Q: What surface does the nanobody cover on this target, the probable chemoreceptor glutamine deamidase CheD from Desulfuromonadaceae?

Target sequence: MTPLEQLPKIYLKPGELTINEHPAEVATVLGSCVAVTLYSPRHIVGAICHAMLPQGGKRGGFKYVDGALFHMLECFERLGISRDEIEAKLFGGSDMFPVLHPTKVNTVGRQNIAMAQQLLQEEGLVPRVADVGGRQGRKLIFYPHTGEVFLKRLKKTWRDG

Starting nanobody: QVQLQESGGGLVQAGGSLRLSCAASGHTISTDDVGWFRQAPGKEREFVGAIYVAAGYTSYADSVKDRFTISRDNAKNTVYLEMNNLKPEDTAVYYCAALRLEEDSYGEEVWIFYWGQGTQVTVSS

Predicted structure:
């Protein structure tokens, strides 16, 4: 057994994803971007993406929610993991710019949340956890071998430039 | 270090157009999400629209949608706000702001907004 503080540490940048069949600690920071985690408790495989924009087609790459999600699902399928055993979680999509009337602006964060929720539903996945929206960024730590996500709100501050 | 300078404001008649510029120094603005805001006298600063680093994606407040366009010129390190069909309600000081993810002195991630100085837009009826 590897103690948690000795796990390989991976920092997931915007537009990246990782699929791990081995214990790891995956950190990422979200503003308006979203992260989707997928976990198979039977196969002990976890995946996480950091998508920046809602839709670009599968060939648009992992900066898009659709491209990232479909890639992770495709990889799980190749590993023999069925939809029925996948635990999904959704995080992020903050309104990082101060928006006085949130219902009058369809921010990129809201578009990312909506696209992720729509695509998960279409694939027969209901997120176990959805911690989305708000006005603060998030730091996540994901453990692909347990499916656990730890979450911390980040400070946001202002400076005259 | 990071500095943003707006320009292009002025007096314009209703129905007219203006183009505002947000020029950055001390860093490369192409790596930032950049927002435009406005503040009328006695009101709080309100969001107008933003351009995002990913693919030049843009979003706008409903009140300016289809009239305002945000664009980026990386060669000039500048973001623009093109304002068309201006209305007296658009009268305000316009600010740009760059959003950056930085680390504090303890190594903790923090989101920092850098505000410009503002430029006045006055739309006469």
């Amino acid at each position: 057994m590897t103690p948690l503080e000795q796990l390989p540490k991976i920092y997931l940048k915007p537009g990246e994803l990782t699929i791990n069949e081995h214990p790891a600690e995956v950190a990422t920071v979200l503003g308006s971007c979203v992260a989707v985690t997928l976990y198979s408790p039977r196969h002990i495989v976890g995946a996480i993406c950091h998508a920046m924009l809602p839709q670009g087609g599968k060939r648009g790459g992992f900066k898009y929610v659709d491209g990232a999600l479909f890639h992770m699902l495709e990889c799980f399928e190749r590993l023999g993991i069925s939809r029925d055993e996948i635990e999904a979680k959704l995080f992020g999509g903050s309104d990082m710019f101060p928006v006085l009337h949130p219902t009058k602006v369809n921010t990129v964060g809201r578009q990312n949340i909506a696209m992720a929720q729509q695509l998960l539903q279409e694939e027969g996945l209901v997120p176990r956890v959805a911690d989305v929206g708000g006005r603060q960024g998030r730091k996540l730590i994901f453990y692909p071998h347990t499916g656990e996500v730890f979450l911390k709100r980040l400070k946001k501050t202002w400076r005259d430039g | 270090q990071v500095q943003l300078q707006e320009s292009g404001g002025g007096l314009v008649q209703a129905g007219g157009s203006l183009r505002l510029s947000c020029a950055a120094s001390g860093h490369t603005i192409s790596t930032d999400d950049v927002g435009w805001f406005r503040q009328a006298p006695g009101k709080e600063r309100e969001f107008v629209g933003a351009i995002y680093v990913a693919a030049g994606y843009t979003s706008y407040a409903d009140s300016v949608k289809d009239r305002f366009t945000i664009s980026r010129d990386n060669a000039k390190n500048t973001v623009y706000l093109e304002m068309n069909n201006l209305k007296p309600e658009d009268t305000a000081v316009y600010y740009c702001a760059a959003l950056r993810l930085e680390e504090d002195s303890y190594g903790e991630e923090v989101w920092i907004f850098y505000w410009g100085q503002g430029t006045q837009v006055t739309v006469s009826s």

A: Its CDR3 runs along the target's C-terminal strand, around K155 to R159, and reaches V29. Its framework and CDR residues surround the target loop carrying M96 and F97, while CDR2 meets L53 and the helix bearing V108 and Q111. Numbering is sequential along each chain, with no antibody scheme. All structures and binding effects here are model predictions, so experiments might show something different.

Q: What does Y57F do in the binder's CDR2?

A: The candidate is level with the starting design in silico and is not kept. Phenylalanine still lies against the target's L53, V108 and Q111 but loses the hydrogen bond to Q111, suggesting that the hydroxyl adds little.

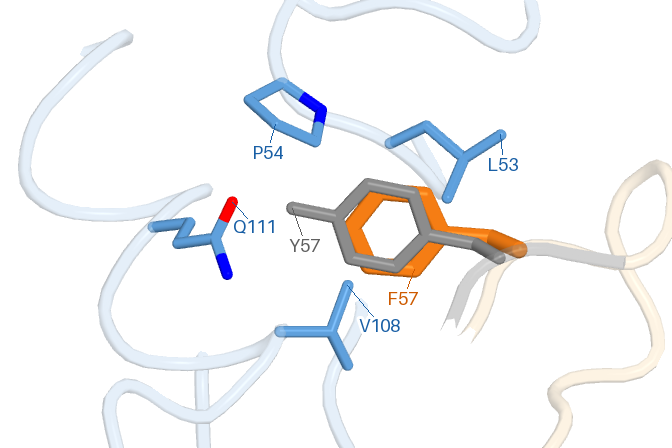
Y57F beside target L53, V108 and Q111, with the old side chain gray, the new one orange and target residues blue. Each close-up shows one of several predicted models, with close polar atoms joined by dashes; some don't hold up in repeat predictions, and the text doesn't count them.

Q: And A54V in CDR2 with W111F in CDR3?

A: The score hardly moves, so the start remains the current lead. Valine keeps alanine's contacts with target M52 and L53 and adds K63. Phenylalanine stays in tryptophan's hydrophobic site among target V29, M96 and L154, exchanging G31 for L30 and G137.

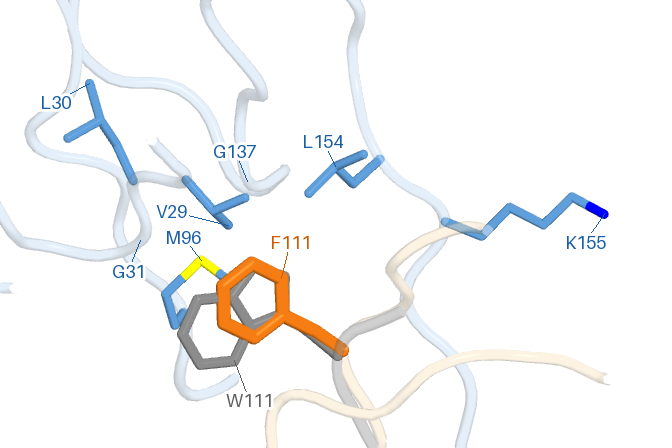
W111F with target V29, L30, G31, M96, G137 and L154.

Q: What about I112V and F113V, both in CDR3?

A: This is a better predicted binder and becomes the current lead. V112 touches target T157 and R159 as isoleucine did. V113 gives up target M96, F97 and P98 but keeps K156, W158 and the backbone hydrogen bonds to the strand. The binder's E102 also gains a salt bridge to target R159. Valine favors extended backbones, which may suit this pairing, though neither mutation can be credited alone.

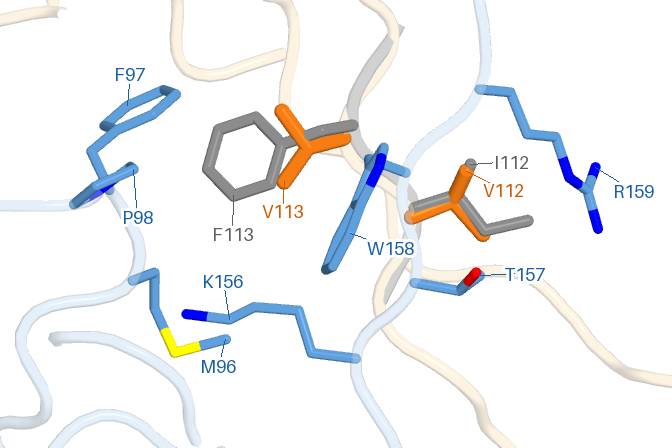
I112V and F113V with target M96, F97, P98 and K156 to R159.

Q: How does A55D fare in CDR2?

A: The modelled interface improves, and the current lead takes on D55. Alanine only grazes target L53, K63 and Y64. Aspartate rests against L53, forms a salt bridge with K63 and hydrogen-bonds to Y64. Its carboxylate probably helps by giving those polar side chains a partner.

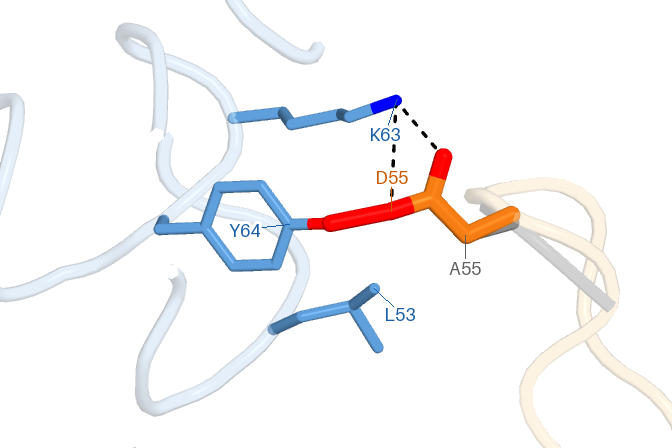
A55D with target L53, K63 and Y64.

Q: What happens with V112T and Y114Q in CDR3?

A: Predicted binding is much the same, and neither is kept. Threonine turns a packing contact with target T157 into a hydrogen bond. Glutamine bonds to the backbone of target R159 and D160, where tyrosine bonded to R159. The binder's R100 also comes near R159, and that repulsion may offset any gain.

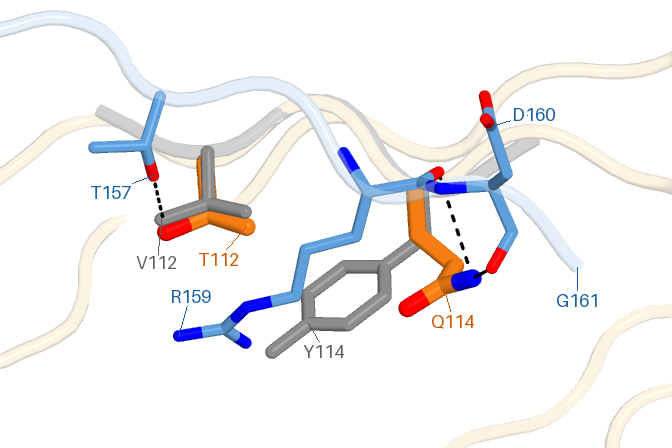
V112T and Y114Q with target T157, R159, D160 and G161.

Q: And A54L with D55W in CDR2?

A: The pair underperforms the current lead in silico. Leucine finds no stable contact where alanine touched target M52 and L53. Tryptophan leans on target K63 but loses the salt bridge and the bond to Y64. Either loss could be responsible.

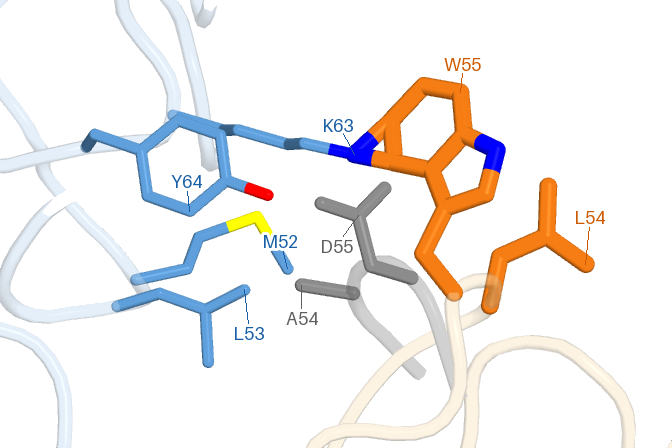
A54L and D55W with target M52, L53, K63 and Y64.

Q: What does L101E do in CDR3?

A: It makes a poorer predicted binder and is dropped. Both side chains touch target V29, so the contacts alone do not explain this. A plausible cost is placing a charge, which prefers water, against a hydrophobic strand residue.

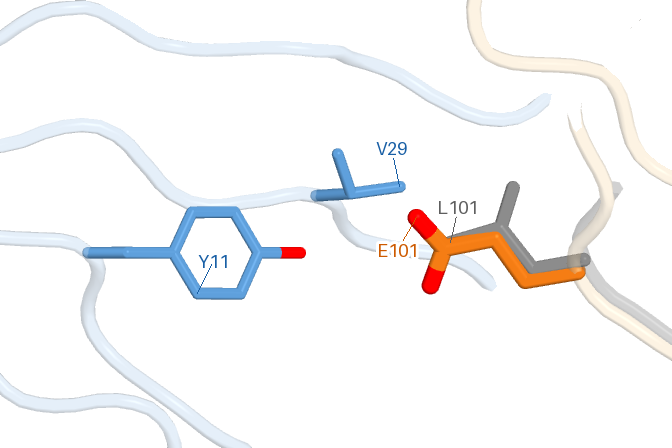
L101E with target Y11 and V29.

Q: How about G35V in CDR1 with V112E in CDR3?

A: The modelled interface deteriorates sharply. V35 presses on target F97, which glycine scarcely reached. E112 makes a salt bridge with target R159 but leaves T157, while the binder's E102 and Y114 lose their bonds to R159 and its F37 loses target P98. Glutamate may merely displace existing partners, or valine may crowd the F97 loop.

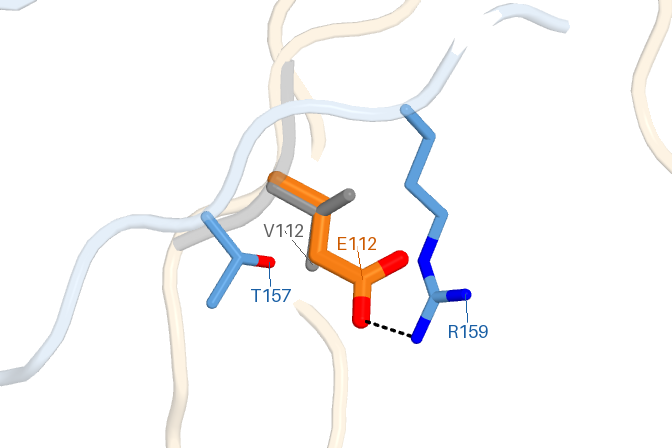
V112E with target T157 and R159.

Q: What comes of W111L and Y114W in CDR3?

A: The candidate is far inferior by the score. Leucine keeps the backbone bonds and target M96 and L154, but no longer reaches V29, L30, G31 or K156. W114 spreads over target R159 to G161 without tyrosine's hydrogen bond, and the binder's E109 loses target V29 and L154. An underfilled site at binder position 111 is a likely cause, although Y114W may contribute.

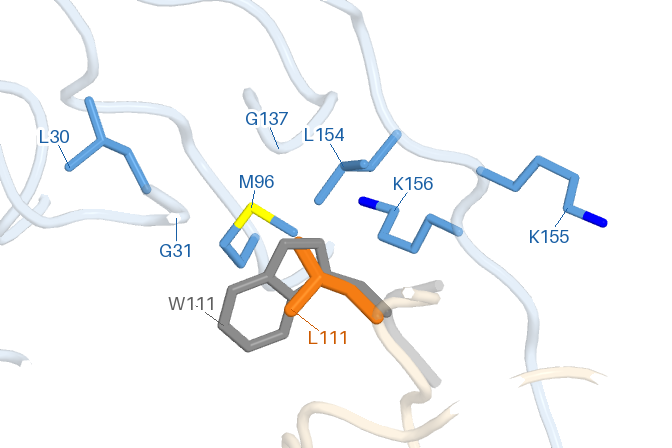
W111L with target L30, G31, M96, G137, L154 and K156.

Q: And Y57D in CDR2 with L99F in CDR3?

A: This is a much poorer predicted binder, with no reliable placement on the target, so its new contacts are unknown. In the current lead, Y57 covers target L53 and V108, and L99 lies against target M96 and F97. Aspartate would bring charge to one hydrophobic patch, and phenylalanine might overfill the other.

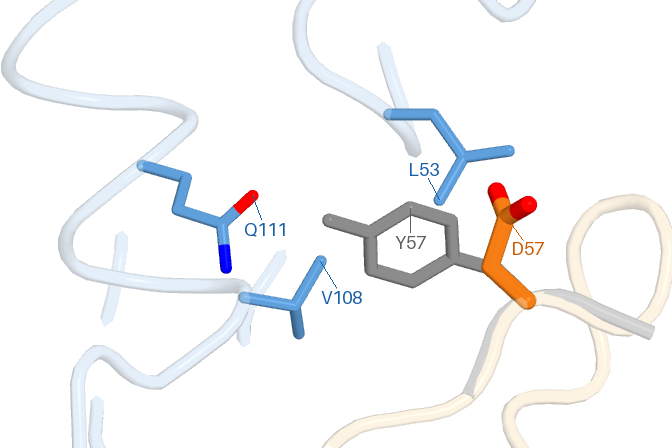
Y57D, laid onto the earlier design's pose, with target L53, V108 and Q111.

Q: What about W111F with V112I in CDR3?

A: They tie with the current lead in silico and are not kept. Phenylalanine retains tryptophan's contacts and adds target G137, so a smaller aromatic ring seems sufficient. Isoleucine touches target R159 but not T157. The binder's E102 and Y114 lose their bonds to R159, suggesting that these are not essential.

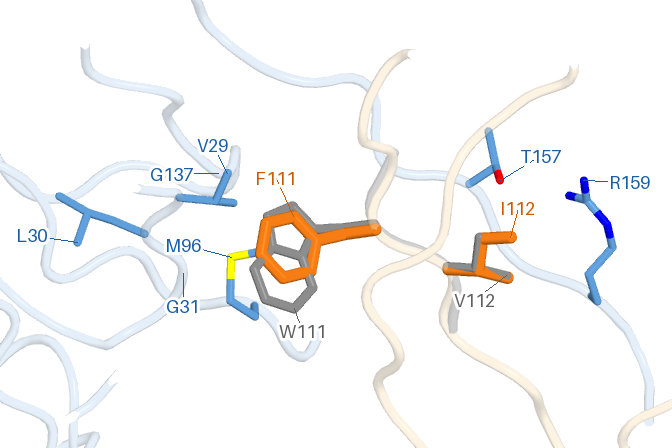
W111F and V112I with target V29, L30, G31, M96, T157 and R159.

Q: How do Y57I in CDR2 and E102D in CDR3 fare?

A: Together they are inferior by the score. Isoleucine keeps target L53 and V108 and adds P54, but loses the bond to Q111. The shorter aspartate no longer pairs with target R159. Since both bonds have been lost before without harm, the missing aromatic ring may matter more, though the mutations are not separated.

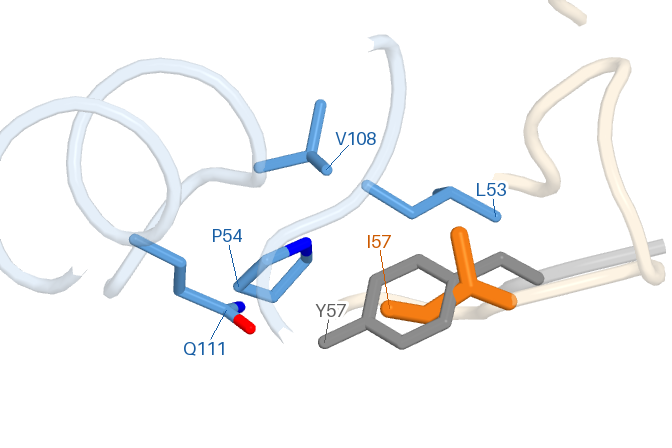
Y57I with target L53, P54, V108 and Q111.

Q: What does A54Y with D55W do in CDR2?

A: The modelled interface deteriorates. Tyrosine keeps target M52 but loses L53, and tryptophan again touches K63 without aspartate's polar bonds. D55W recurring in poorer candidates casts suspicion on it, but each also has a bulky residue at binder position 54.

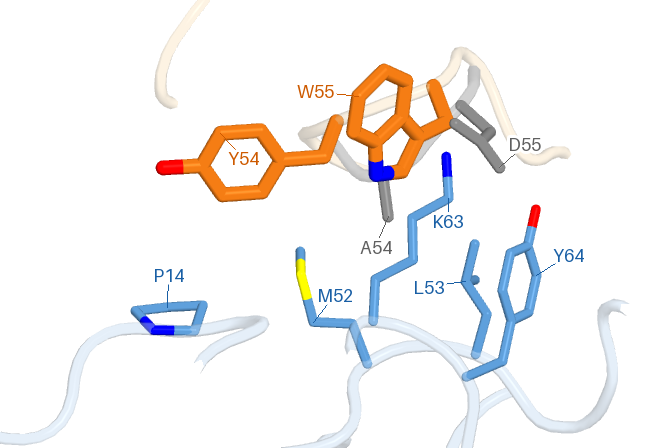
A54Y and D55W with target M52, L53, K63 and Y64.

Q: And Y52L, also in CDR2?

A: Predicted binding is essentially unchanged, and the current lead stays. Leucine touches target V108 just as tyrosine does, so this contact appears to need no aromatic ring.

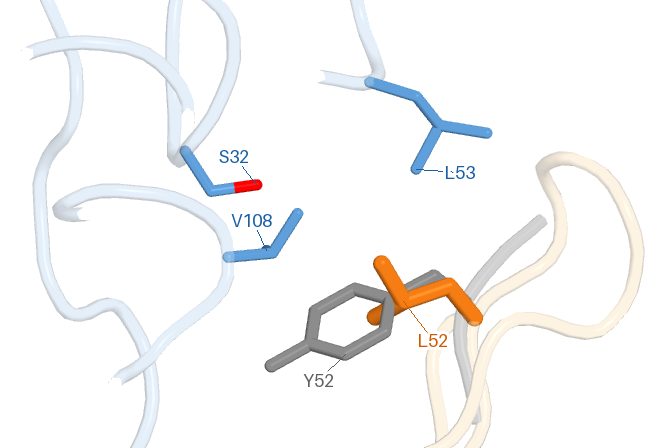
Y52L with target S32, L53 and V108.

Q: What happens with Y57F and S59T in CDR2?

A: The candidate outperforms the current lead in silico and replaces it. F57 lies against target L53, V108 and Q111, without the hydrogen bond. T59 reaches V108, where serine had no lasting contact, and the binder's framework D62 gains packing and a backbone bond with target K104. Y57F alone was neutral earlier, which points toward threonine's extra methyl group, though S59T is not tested alone.

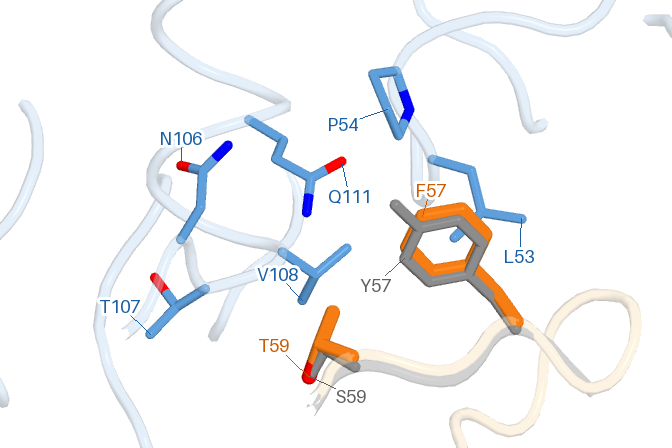
Y57F and S59T with target L53, N106, T107, V108 and Q111.

Q: How about G35A in CDR1 with F57Y in CDR2?

A: The modelled interface is neither better nor worse, so neither is kept. Alanine gains contact with target F97 while the binder's F47 and A50 lose it, apparently an even trade. Tyrosine restores the bond to target Q111 and adds P54.

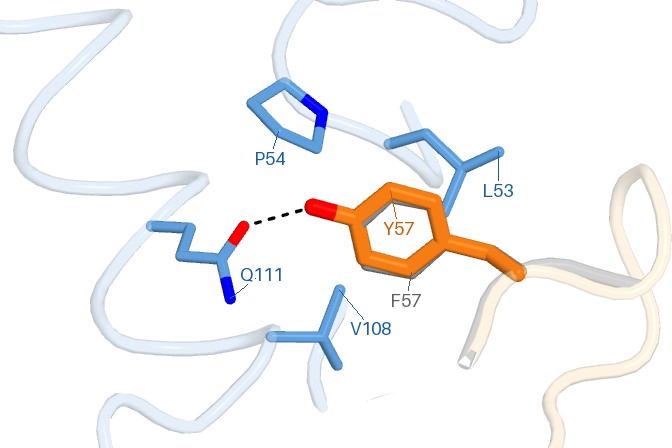
F57Y with target L53, P54, V108 and Q111.

Q: And F57Y in CDR2 with W111F in CDR3?

A: The candidate is on a par with the current lead by the score and is set aside. Y57 regains the bond to target Q111, and F111 keeps tryptophan's contacts while adding target G137. Both positions seem to accept either of their aromatic residues.

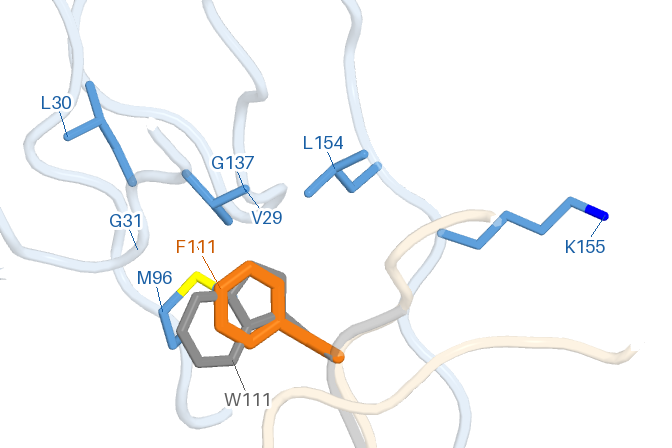
W111F with target V29, L30, G31, M96, G137 and L154.

Q: What do D55A in CDR2 and V110K in CDR3 do?

A: They give a poorer predicted binder. Alanine gives up the bonds to target K63 and Y64, undoing the earlier gain. Lysine touches target K155 as valine did, but brings positive charge near R159, which may add to the cost.

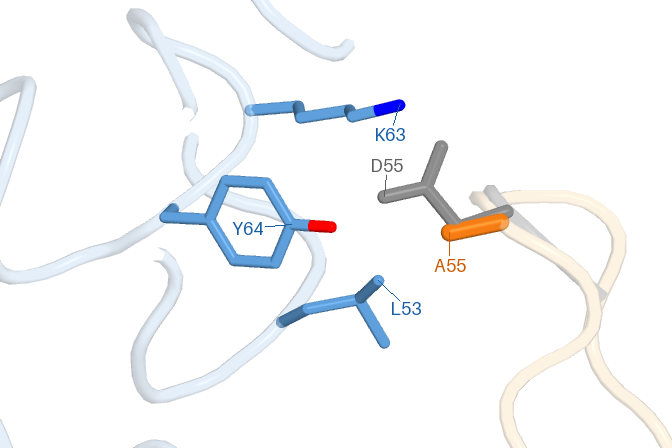
D55A with target L53, K63 and Y64.

Q: Which design is best overall?

A: The one carrying A55D, Y57F, S59T, I112V and F113V. It is a far better predicted binder than the start, with a confidently modelled interface.

Its sequence: QVQLQESGGGLVQAGGSLRLSCAASGHTISTDDVGWFRQAPGKEREFVGAIYVADGFTTYADSVKDRFTISRDNAKNTVYLEMNNLKPEDTAVYYCAALRLEEDSYGEEVWVVYWGQGTQVTVSS

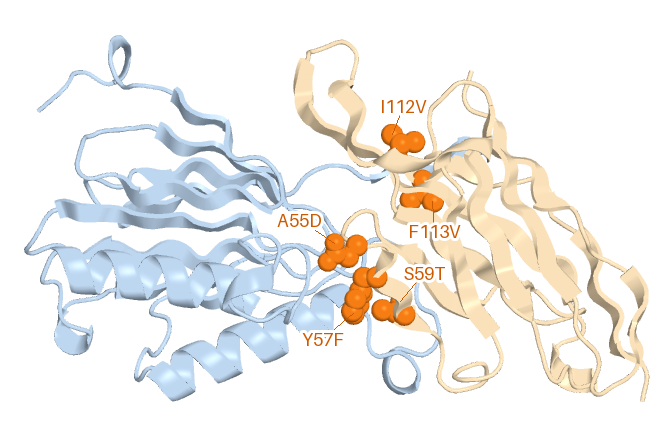
The final complex, with the target pale blue, the binder pale orange and side chains differing from the start as orange spheres.

Q: What does this target want from a binder?

A: The predictions favor a CDR3 that pairs backbone to backbone with the target's C-terminal strand. Along it, they favor tryptophan or phenylalanine at binder position 111, filling the site by target V29, M96 and L154, and valines at 112 and 113. Target M96 and F97 are covered by hydrophobic binder residues such as F37, F47 and L99, and target V29 suits leucine at 101.

In CDR2, they favor a small residue at 54, aspartate at 55 facing target K63 and Y64, and an aromatic ring at 57 with threonine at 59 over target V108.

They disfavor glutamate at binder position 101. With less certainty, because the mutations come in pairs, they also disfavor bulk at 35, 54, 55, 99 and 114, loss of the ring at 57 or 111, lysine at 110 and glutamate at 112. An added contact or hydrogen bond does not by itself ensure better predicted binding.